Changing a nanobody against a Paracoccaceae response regulatory domain-containing protein

The target is a response regulatory domain-containing protein from Paracoccaceae, or possibly one domain of it: MEDAGLGADIGTLIIVENFVEADDLRDAFERFHLGPVVHIRSVEHAQAILAETRHRPQLVVLGVTPDADTAQDLLMEQHLRGARILVLNGPPPEVEPLGIAHLSRPYAEDDLNRAIRQLMS

The starting nanobody, numbered sequentially along its chain, is: QVQLQESGGGLVQAGGSLRLSCAASERILNLYGVGWFRQAPGREREFLAQIRTILGTTYYAESVKDRTTISRDNAKNTVYLEMNNLNADDTGIYFCAAVRRPSRDSASEYAYWGQGTQVTVSS

This is the structural model for those sequences.
């Protein structure tokens, strides 16, 4: 029987600079059973970790303002692998694409929970 | 694989605008980017604009950036090109194209192309 978890050492990857925000996000994602949660502060470090082929997160949170090409590359690769994406601090698109959600700072816990439910539906 | 179909071409008066649509046969979120090129007779295809699908970031050729807008509608699976203040040099065939890998303005890196739509600017 094939192991469905092969290569999945990370459940959720959080890319944010602020450690307090990261802790709040971790608590939420763990309540939704989306762990293990890994917190990285830059897209470049996240790329390095994900280049180790064992890491296939279900959810990637982008909460930094990186070089646009670098961010697009990381997010596209994860999206094509089936990961869900939460983008913090950007104008939401007119219509939210399936598997991608946007959440503007500042946000309340209820806003975050709603975004997570949308992503996981 | 992905099929792209342009529409909205035709005859436009100088000083007018064009509005082109590109419908994709699969979700545009499964493409790295969608771009627009054009080709005047006897010339190579010229990059005009690209939109990245995940973040919606846009890129424009310097020569047209002040009068050009690329946009998308994920629900309709469609990418749009608007260009204003047209002149005779804008006459040509306009192509929608897509990449699945990082690329921006190099036509040779675009794997999927529409058939093109003719735009003719009259004086």
């Amino acid at each position: 029987m094939e192991d469905a978890g092969l290569g999945a050492d990370i459940g959720t990857l959080i890319i944010v600079e602020n450690f307090v925000e990261a802790d709040d996000l971790r608590d939420a994602f763990e309540r939704f059973h989306l762990g293990p949660v890994v917190h990285i502060r830059s897209v470049e470090h996240a790329q390095a970790i994900l280049a180790e082929t064992r890491h296939r997160p279900q959810l990637v949170v982008l909460g930094v303002t990186p070089d646009a090409d670098t961010a697009q590359d990381l997010l596209m690769e994860q999206h094509l692998r089936g990961a869900r994406i939460l983008v913090l601090n950007g104008p939401p698109p007119e219509v939210e694409p399936l598997g991608i959600a946007h959440l503007s700072r500042p946000y309340a816990e209820d806003d975050l929970n709603r975004a997570i439910r949308q992503l996981m539906s | 694989q992905v099929q792209l179909q342009e529409s909205g071409g035709g005859l436009v008066q100088a000083g007018g605008s064009l509005r082109l649509s590109c419908a994709a046969s699969e979700r545009i979120l499964n493409l790295y980017g969608v771009g627009w090129f054009r080709q005047a007779p006897g010339r190579e295809r010229e990059f005009l604009a690209q939109i990245r699908t995940i973040l919606g970031t846009t890129y424009y050729a310097e020569s047209v950036k002040d009068r050009t807008t690329i946009s998308r509608d994920n629900a309709k699976n469609t990418v749009y090109l608007e260009m204003n203040n047209l002149n005779a040099d804008d006459t040509g065939i306009y192509f929608c194209a897509a990449v699945r890998r990082p690329s921006r303005d190099s036509a040779s890196e675009y794997a999927y192309w529409g058939q093109g739509t003719q735009v003719t600017v009259s004086s």

All structures and shifts in binding here are predictions, not measurements.

Problem: The binder's N30, in CDR1, rests on target L80, while R52, in CDR2, forms a salt bridge with target D69 and touches Q72. Is predicted binding better after N30R/R52L, or not?

Solution: Not. It's worse, and the starting design stays. No reliable pose emerges, and the effects of the two changes cannot be separated here.

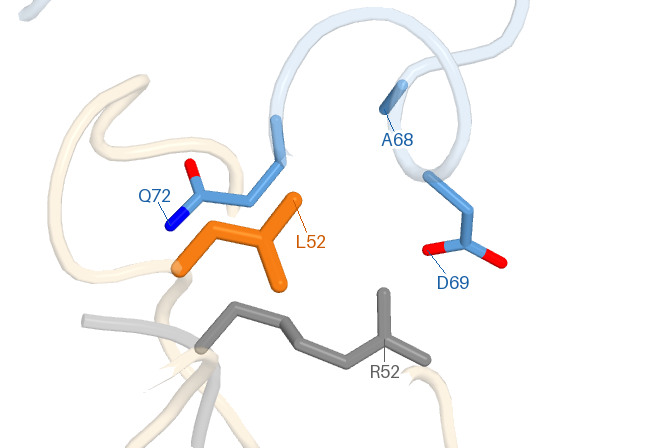
R52L, with the old side chain in gray, the new one in orange and target A68, D69 and Q72 in blue. Here and below, any dashes link polar atoms that lie close in one sampled model; only those that persist from model to model count as bonds in the text.

Problem: In CDR2, I54 nestles among target Q72, L75, M76, H79 and I100, while T57 grazes target A68. What happens to binding in the I54V/T57V variant?

Solution: It is predicted to fall sharply, leaving the pose uncertain. Valine is one carbon smaller than isoleucine and may underfill this largely hydrophobic patch, though T57V could contribute.

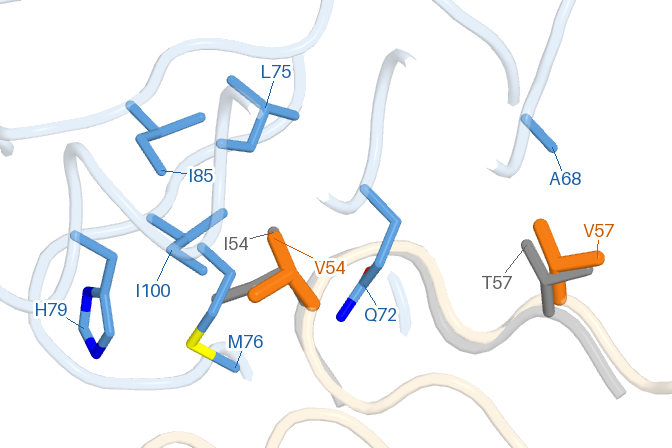
I54V/T57V beside target A68, L75, M76, H79 and I100.

Problem: Y32, in CDR1, hydrogen-bonds to target Q72 and D73 and lies against M76. In CDR3, P102 brushes target D73 and E109 makes no lasting contact. Say whether Y32W/P102N/E109G hurts or helps predicted binding.

Solution: It helps, and all three changes carry forward. W32 keeps the tyrosine's contacts and adds target D69. N102 touches target D69 and hydrogen-bonds to D73, while G109 stays out of contact. The binder's N30 gains a hydrogen bond to target H79, although CDR2 loses some packing. The broader ring and new amide plausibly cover the target helix better, but neither is tested alone.

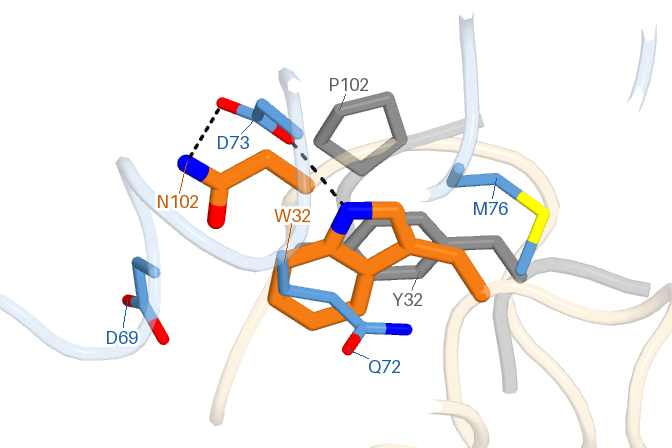
Y32W/P102N with target D69, Q72, D73 and M76.

Problem: The binder's N30 and N102 now hydrogen-bond to target H79 and D73, respectively. Does N30R/N102I do anything to binding at all?

Solution: Yes, it greatly weakens predicted binding, and no dependable pose remains. Isoleucine's side chain cannot hydrogen-bond, and arginine may be too long to replace N30.

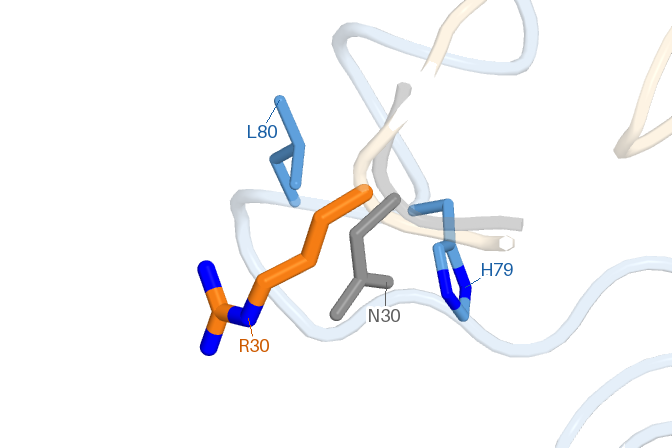
N30R near target H79 and L80.

Problem: The binder's L31, in CDR1, skims target M76, T57 sits against target A68, and R104, in CDR3, forms a salt bridge with target D69. Is modelled binding better after L31V/T57S/R104Y, or not?

Solution: No, it's worse. V31 still skims target M76, S57 only grazes A68, and Y104 has no steady partner. Losing the charge pair is a likely contributor.

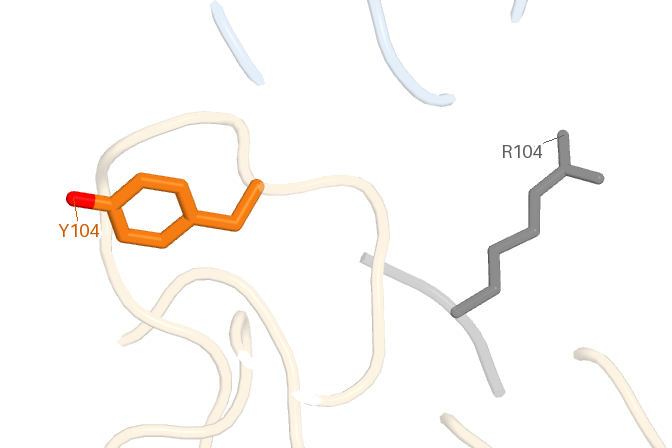
R104Y, with the old binder laid onto the new pose.

Problem: T53, in CDR2, lightly touches target Q72 and M76. What happens to binding in the T53Y variant?

Solution: It is expected to drop steeply. The binder cannot be placed with confidence; perhaps there is too little room for a ring beside the target helix.

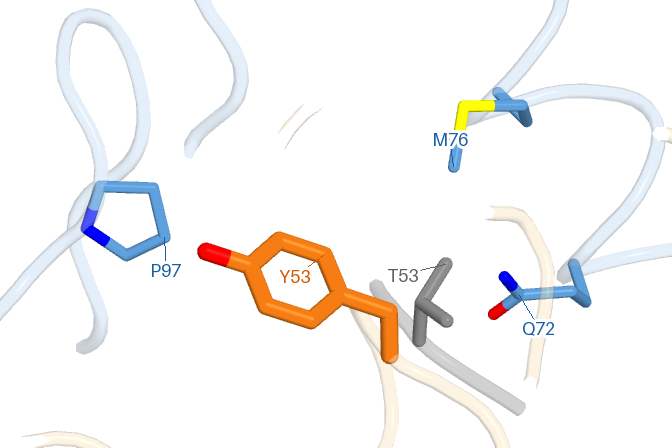
T53Y beside target Q72, M76 and P97.

Problem: The binder's N30 hydrogen-bonds to target H79, W32 spans target D69, Q72, D73 and M76, and N102 hydrogen-bonds to target D73. Say whether N30S/W32Y/N102S hurts or helps predicted binding.

Solution: It hurts badly, and the new contacts are uncertain. All three side chains shrink and may no longer reach their partners.

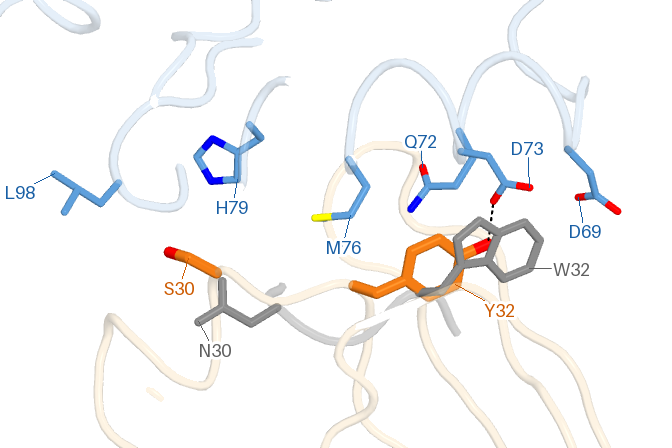
W32Y/N30S with target D69, Q72, D73, M76 and H79.

Problem: L55, in CDR2, lies against target A71, Q72 and L75, with a backbone hydrogen bond to Q72. Does L55E do anything to computed binding at all?

Solution: Not really, it's about neutral, and leucine stays. E55 keeps the backbone bond and the contact with target L75. Hydrogen bonds appear from the binder's I54 backbone to target H102, and from the binder's R72 to the backbone of target P91, possibly offsetting the lost packing.

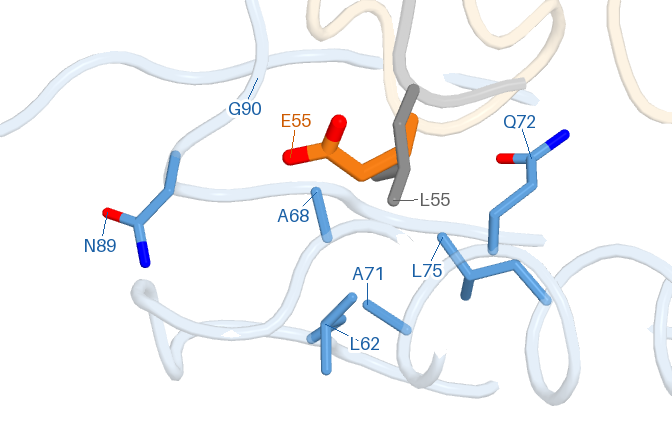
L55E among target L62, A68, A71, Q72 and L75.

Problem: L29, in CDR1, touches target H79, P97 and I100. The binder's I54 sits among target L75, M76, H79 and I100, and T57 meets target A68. Is predicted binding better after L29M/I54W/T57L, or not?

Solution: Not. It's far worse, with no trustworthy pose. Tryptophan may overfill the space that isoleucine occupies, although the other changes could share the blame.

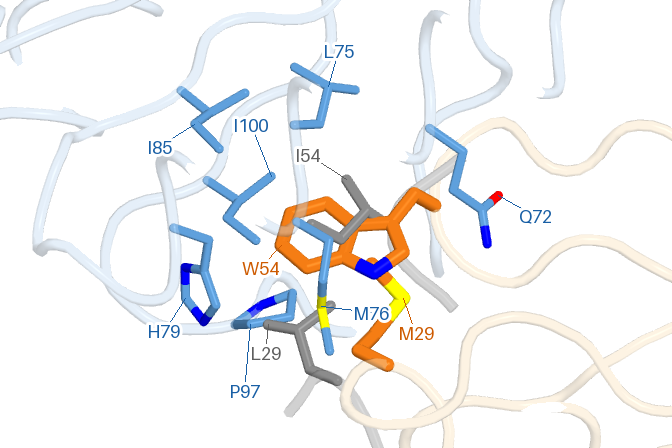
I54W/L29M near target L75, M76, H79, P97 and I100.

Problem: The binder's I54 still contacts target L75, M76, H79 and I100. What happens to binding with I54S alone?

Solution: It goes far down in the prediction, and the pose is unresolved. This single change shows that the position matters, probably because a small polar side chain cannot supply the hydrophobic packing.

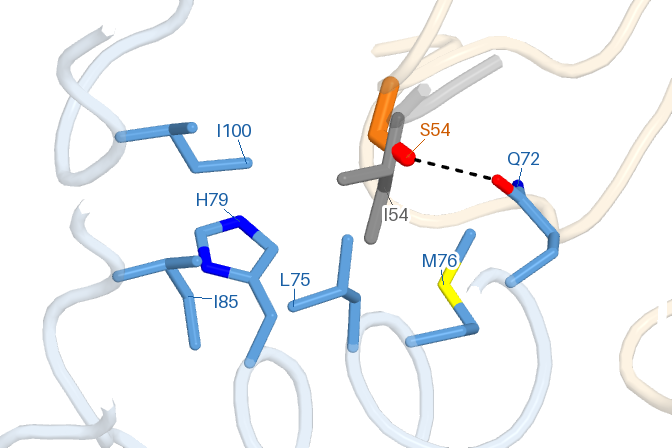
I54S facing target L75, M76, H79 and I100.

Problem: The binder's L31 brushes target M76, while N102 touches target D69 and hydrogen-bonds to D73. Say whether L31A/N102L hurts or helps modelled binding.

Solution: It hurts greatly, and no clear pose is found. Leucine likely suits the two aspartates poorly, and trimming L31 might unsettle CDR1.

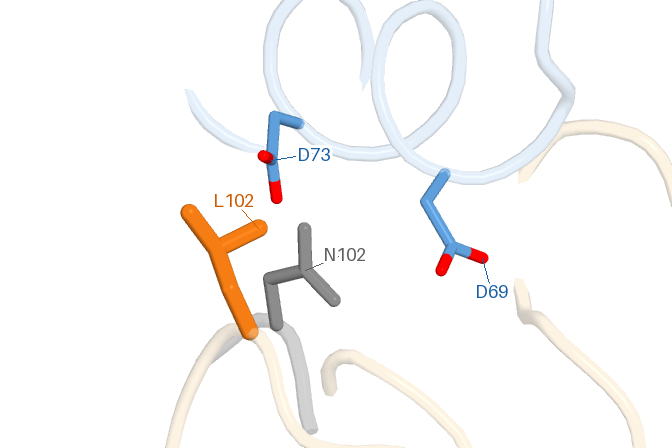
N102L by target D69 and D73, with the variant laid onto the earlier design's pose.

Problem: The binder's L29 rests on target H79, P97 and I100, T53 grazes target Q72 and M76, and T57 meets target A68. Does L29V/T53E/T57W do anything to binding at all?

Solution: Yes, predicted binding is much weaker. There are no reliable contacts to explain it, but added charge and bulk may disturb how CDR2 meets the helix.

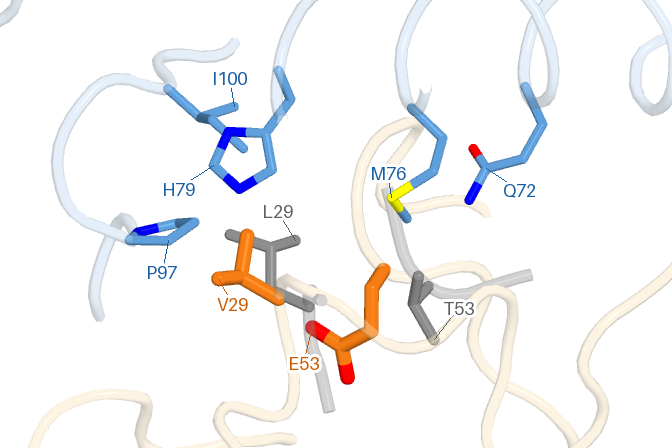
L29V/T53E with target Q72, M76, H79, P97 and I100.

Problem: The binder's R52 forms a salt bridge with target D69 and leans on Q72. Is predicted binding better after R52L alone, or not?

Solution: Better, yes, by a wide margin, making this the best design so far. L52 lies against target A68 and Q72, and the binder's L55 also reaches A68. Compact packing seems worth more here than the salt bridge, perhaps because the binder's R104 already pairs with D69. This casts suspicion on N30R in the earlier N30R/R52L design, though the background differs.

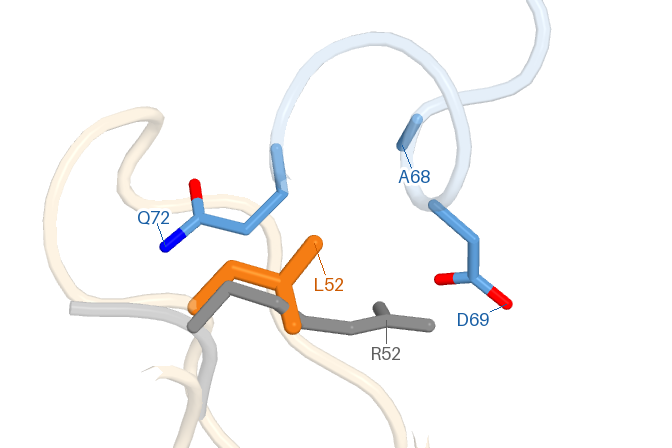
R52L beside target A68, D69 and Q72.

Problem: The binder's W32 covers target D69, Q72 and M76 and hydrogen-bonds to D73, while L52 touches target A68 and Q72. What happens to binding in the W32Y/L52F variant?

Solution: It is predicted to fall a long way, without a settled pose. Tyrosine may cover less of the helix, and phenylalanine may be too broad and rigid for leucine's place.

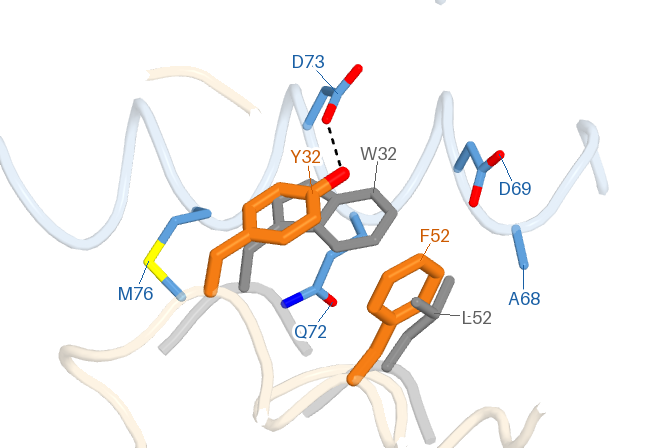
W32Y/L52F with target A68, D69, Q72, D73 and M76.

Problem: The binder's L31 skims target Q72 and M76. Its L52 and L55 both touch target A68 and Q72, and L55 also meets A71 and L75. Say whether L31F/L52F/L55D hurts or helps computed binding.

Solution: It hurts severely, and the binder's placement is uncertain. The rings may crowd the interface. Since glutamate is tolerated at position 55 in an earlier design, negative charge alone is an unlikely explanation.

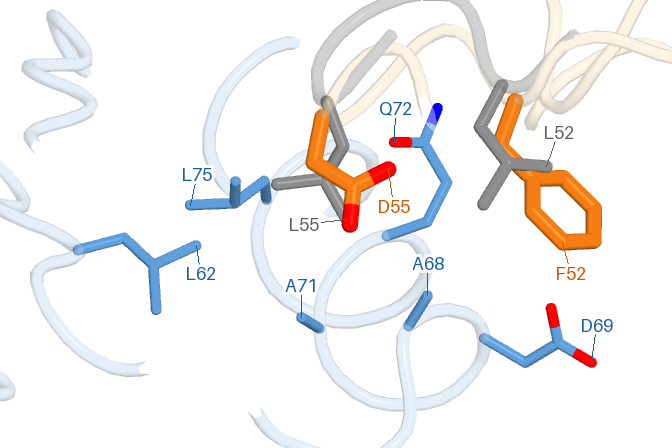
L55D/L52F near target A68, A71, Q72 and L75, with the variant laid onto the earlier design's pose.

Problem: The binder's L29 now touches target P97 and I100, while V99, in CDR3, has no steady target contact. Does L29S/V99T do anything to binding at all?

Solution: Yes, it strengthens predicted binding, and both changes are kept. S29 touches only target P97, and T99 stays out of contact. Hydrogen bonds form from the binder's framework N74 to the backbone of target V95 and, once again, from N102 to target D73. A smaller residue 29 may let the binder settle, though V99T could act indirectly.

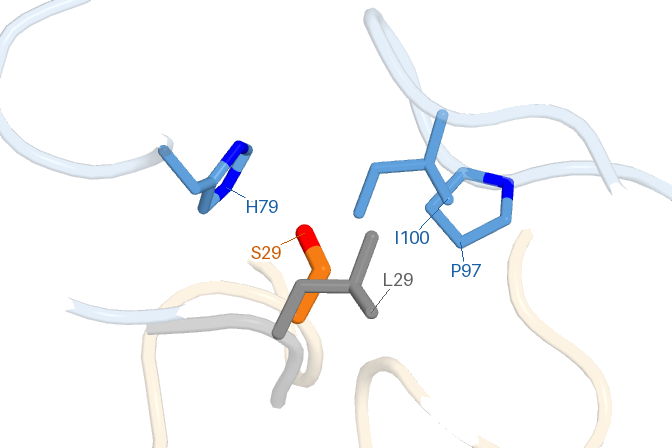
L29S near target H79, P97 and I100.

Problem: The binder's S29 meets target P97, and T57 grazes target A68. Its I54 sits among target L75, M76, H79 and I100, with a backbone hydrogen bond to H102. Is predicted binding better after S29Y/I54E/T57M, or not?

Solution: No, it's far worse, and no convincing pose results. Burying a charge at position 54 is probably costly, though that change is not isolated.

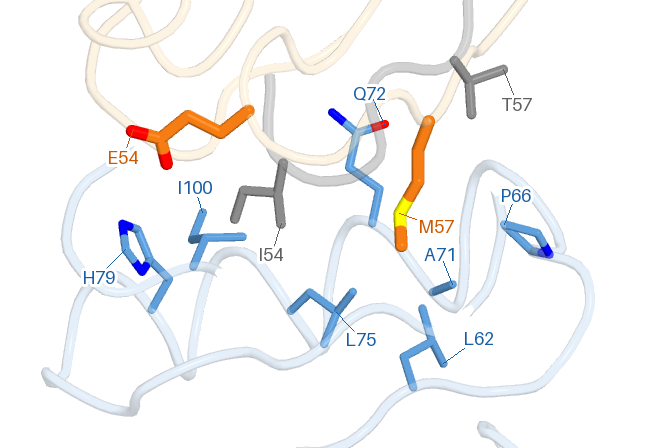
I54E/T57M with target A71, Q72, L75, H79 and I100.

Problem: The binder's N102 touches target D69 and hydrogen-bonds to D73. What happens to binding in the N102R variant?

Solution: It is predicted to stay about level, so asparagine remains. R102 touches target D69, hydrogen-bonds to T70 and forms a salt bridge with D73. The cost of ordering and desolvating a long charged side chain may cancel those gains.

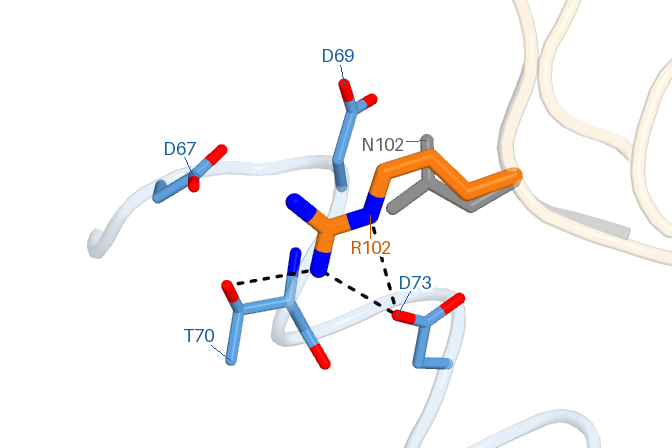
N102R among target D67, D69, T70 and D73.

The best design overall carries L29S/Y32W/R52L/V99T/P102N/E109G. It has a confidently modelled interface and is predicted to bind far better than the start: QVQLQESGGGLVQAGGSLRLSCAASERISNLWGVGWFRQAPGREREFLAQILTILGTTYYAESVKDRTTISRDNAKNTVYLEMNNLNADDTGIYFCAATRRNSRDSASGYAYWGQGTQVTVSS

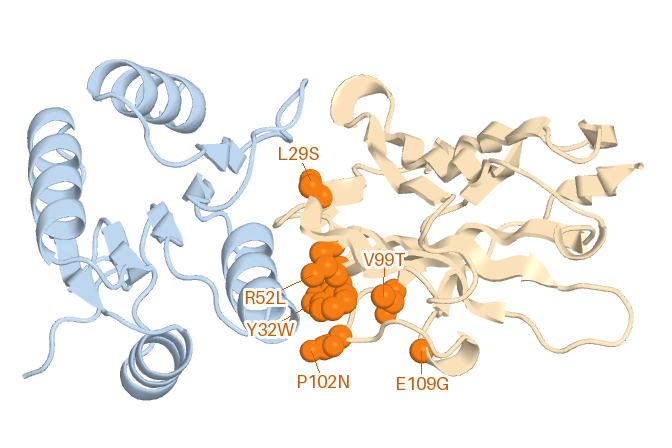
The final complex, with the target in pale blue, the binder in pale orange and the changed side chains as orange spheres.

The predictions favor a binder that fits closely along the target helix from A68 to L80. In CDR2, they favor isoleucine at 54 against target L75, M76, H79 and I100, and leucine at 52 against target A68 and Q72. Position 55 accepts leucine or glutamate, both keeping a backbone hydrogen bond to target Q72. Facing the target's acidic D69 and D73, the binder does best with a hydrogen-bond donor at 102, either asparagine or arginine. Tryptophan at 32, arginine at 104, asparagine at 30 and serine at 29 also appear favored, though only on the evidence of combined changes.

The clearest things to avoid are serine at binder position 54 and tyrosine at 53. Designs with other replacements for I54, phenylalanine at 52, arginine at 30, or leucine or isoleucine at 102 are also predicted to bind worse, always alongside other changes.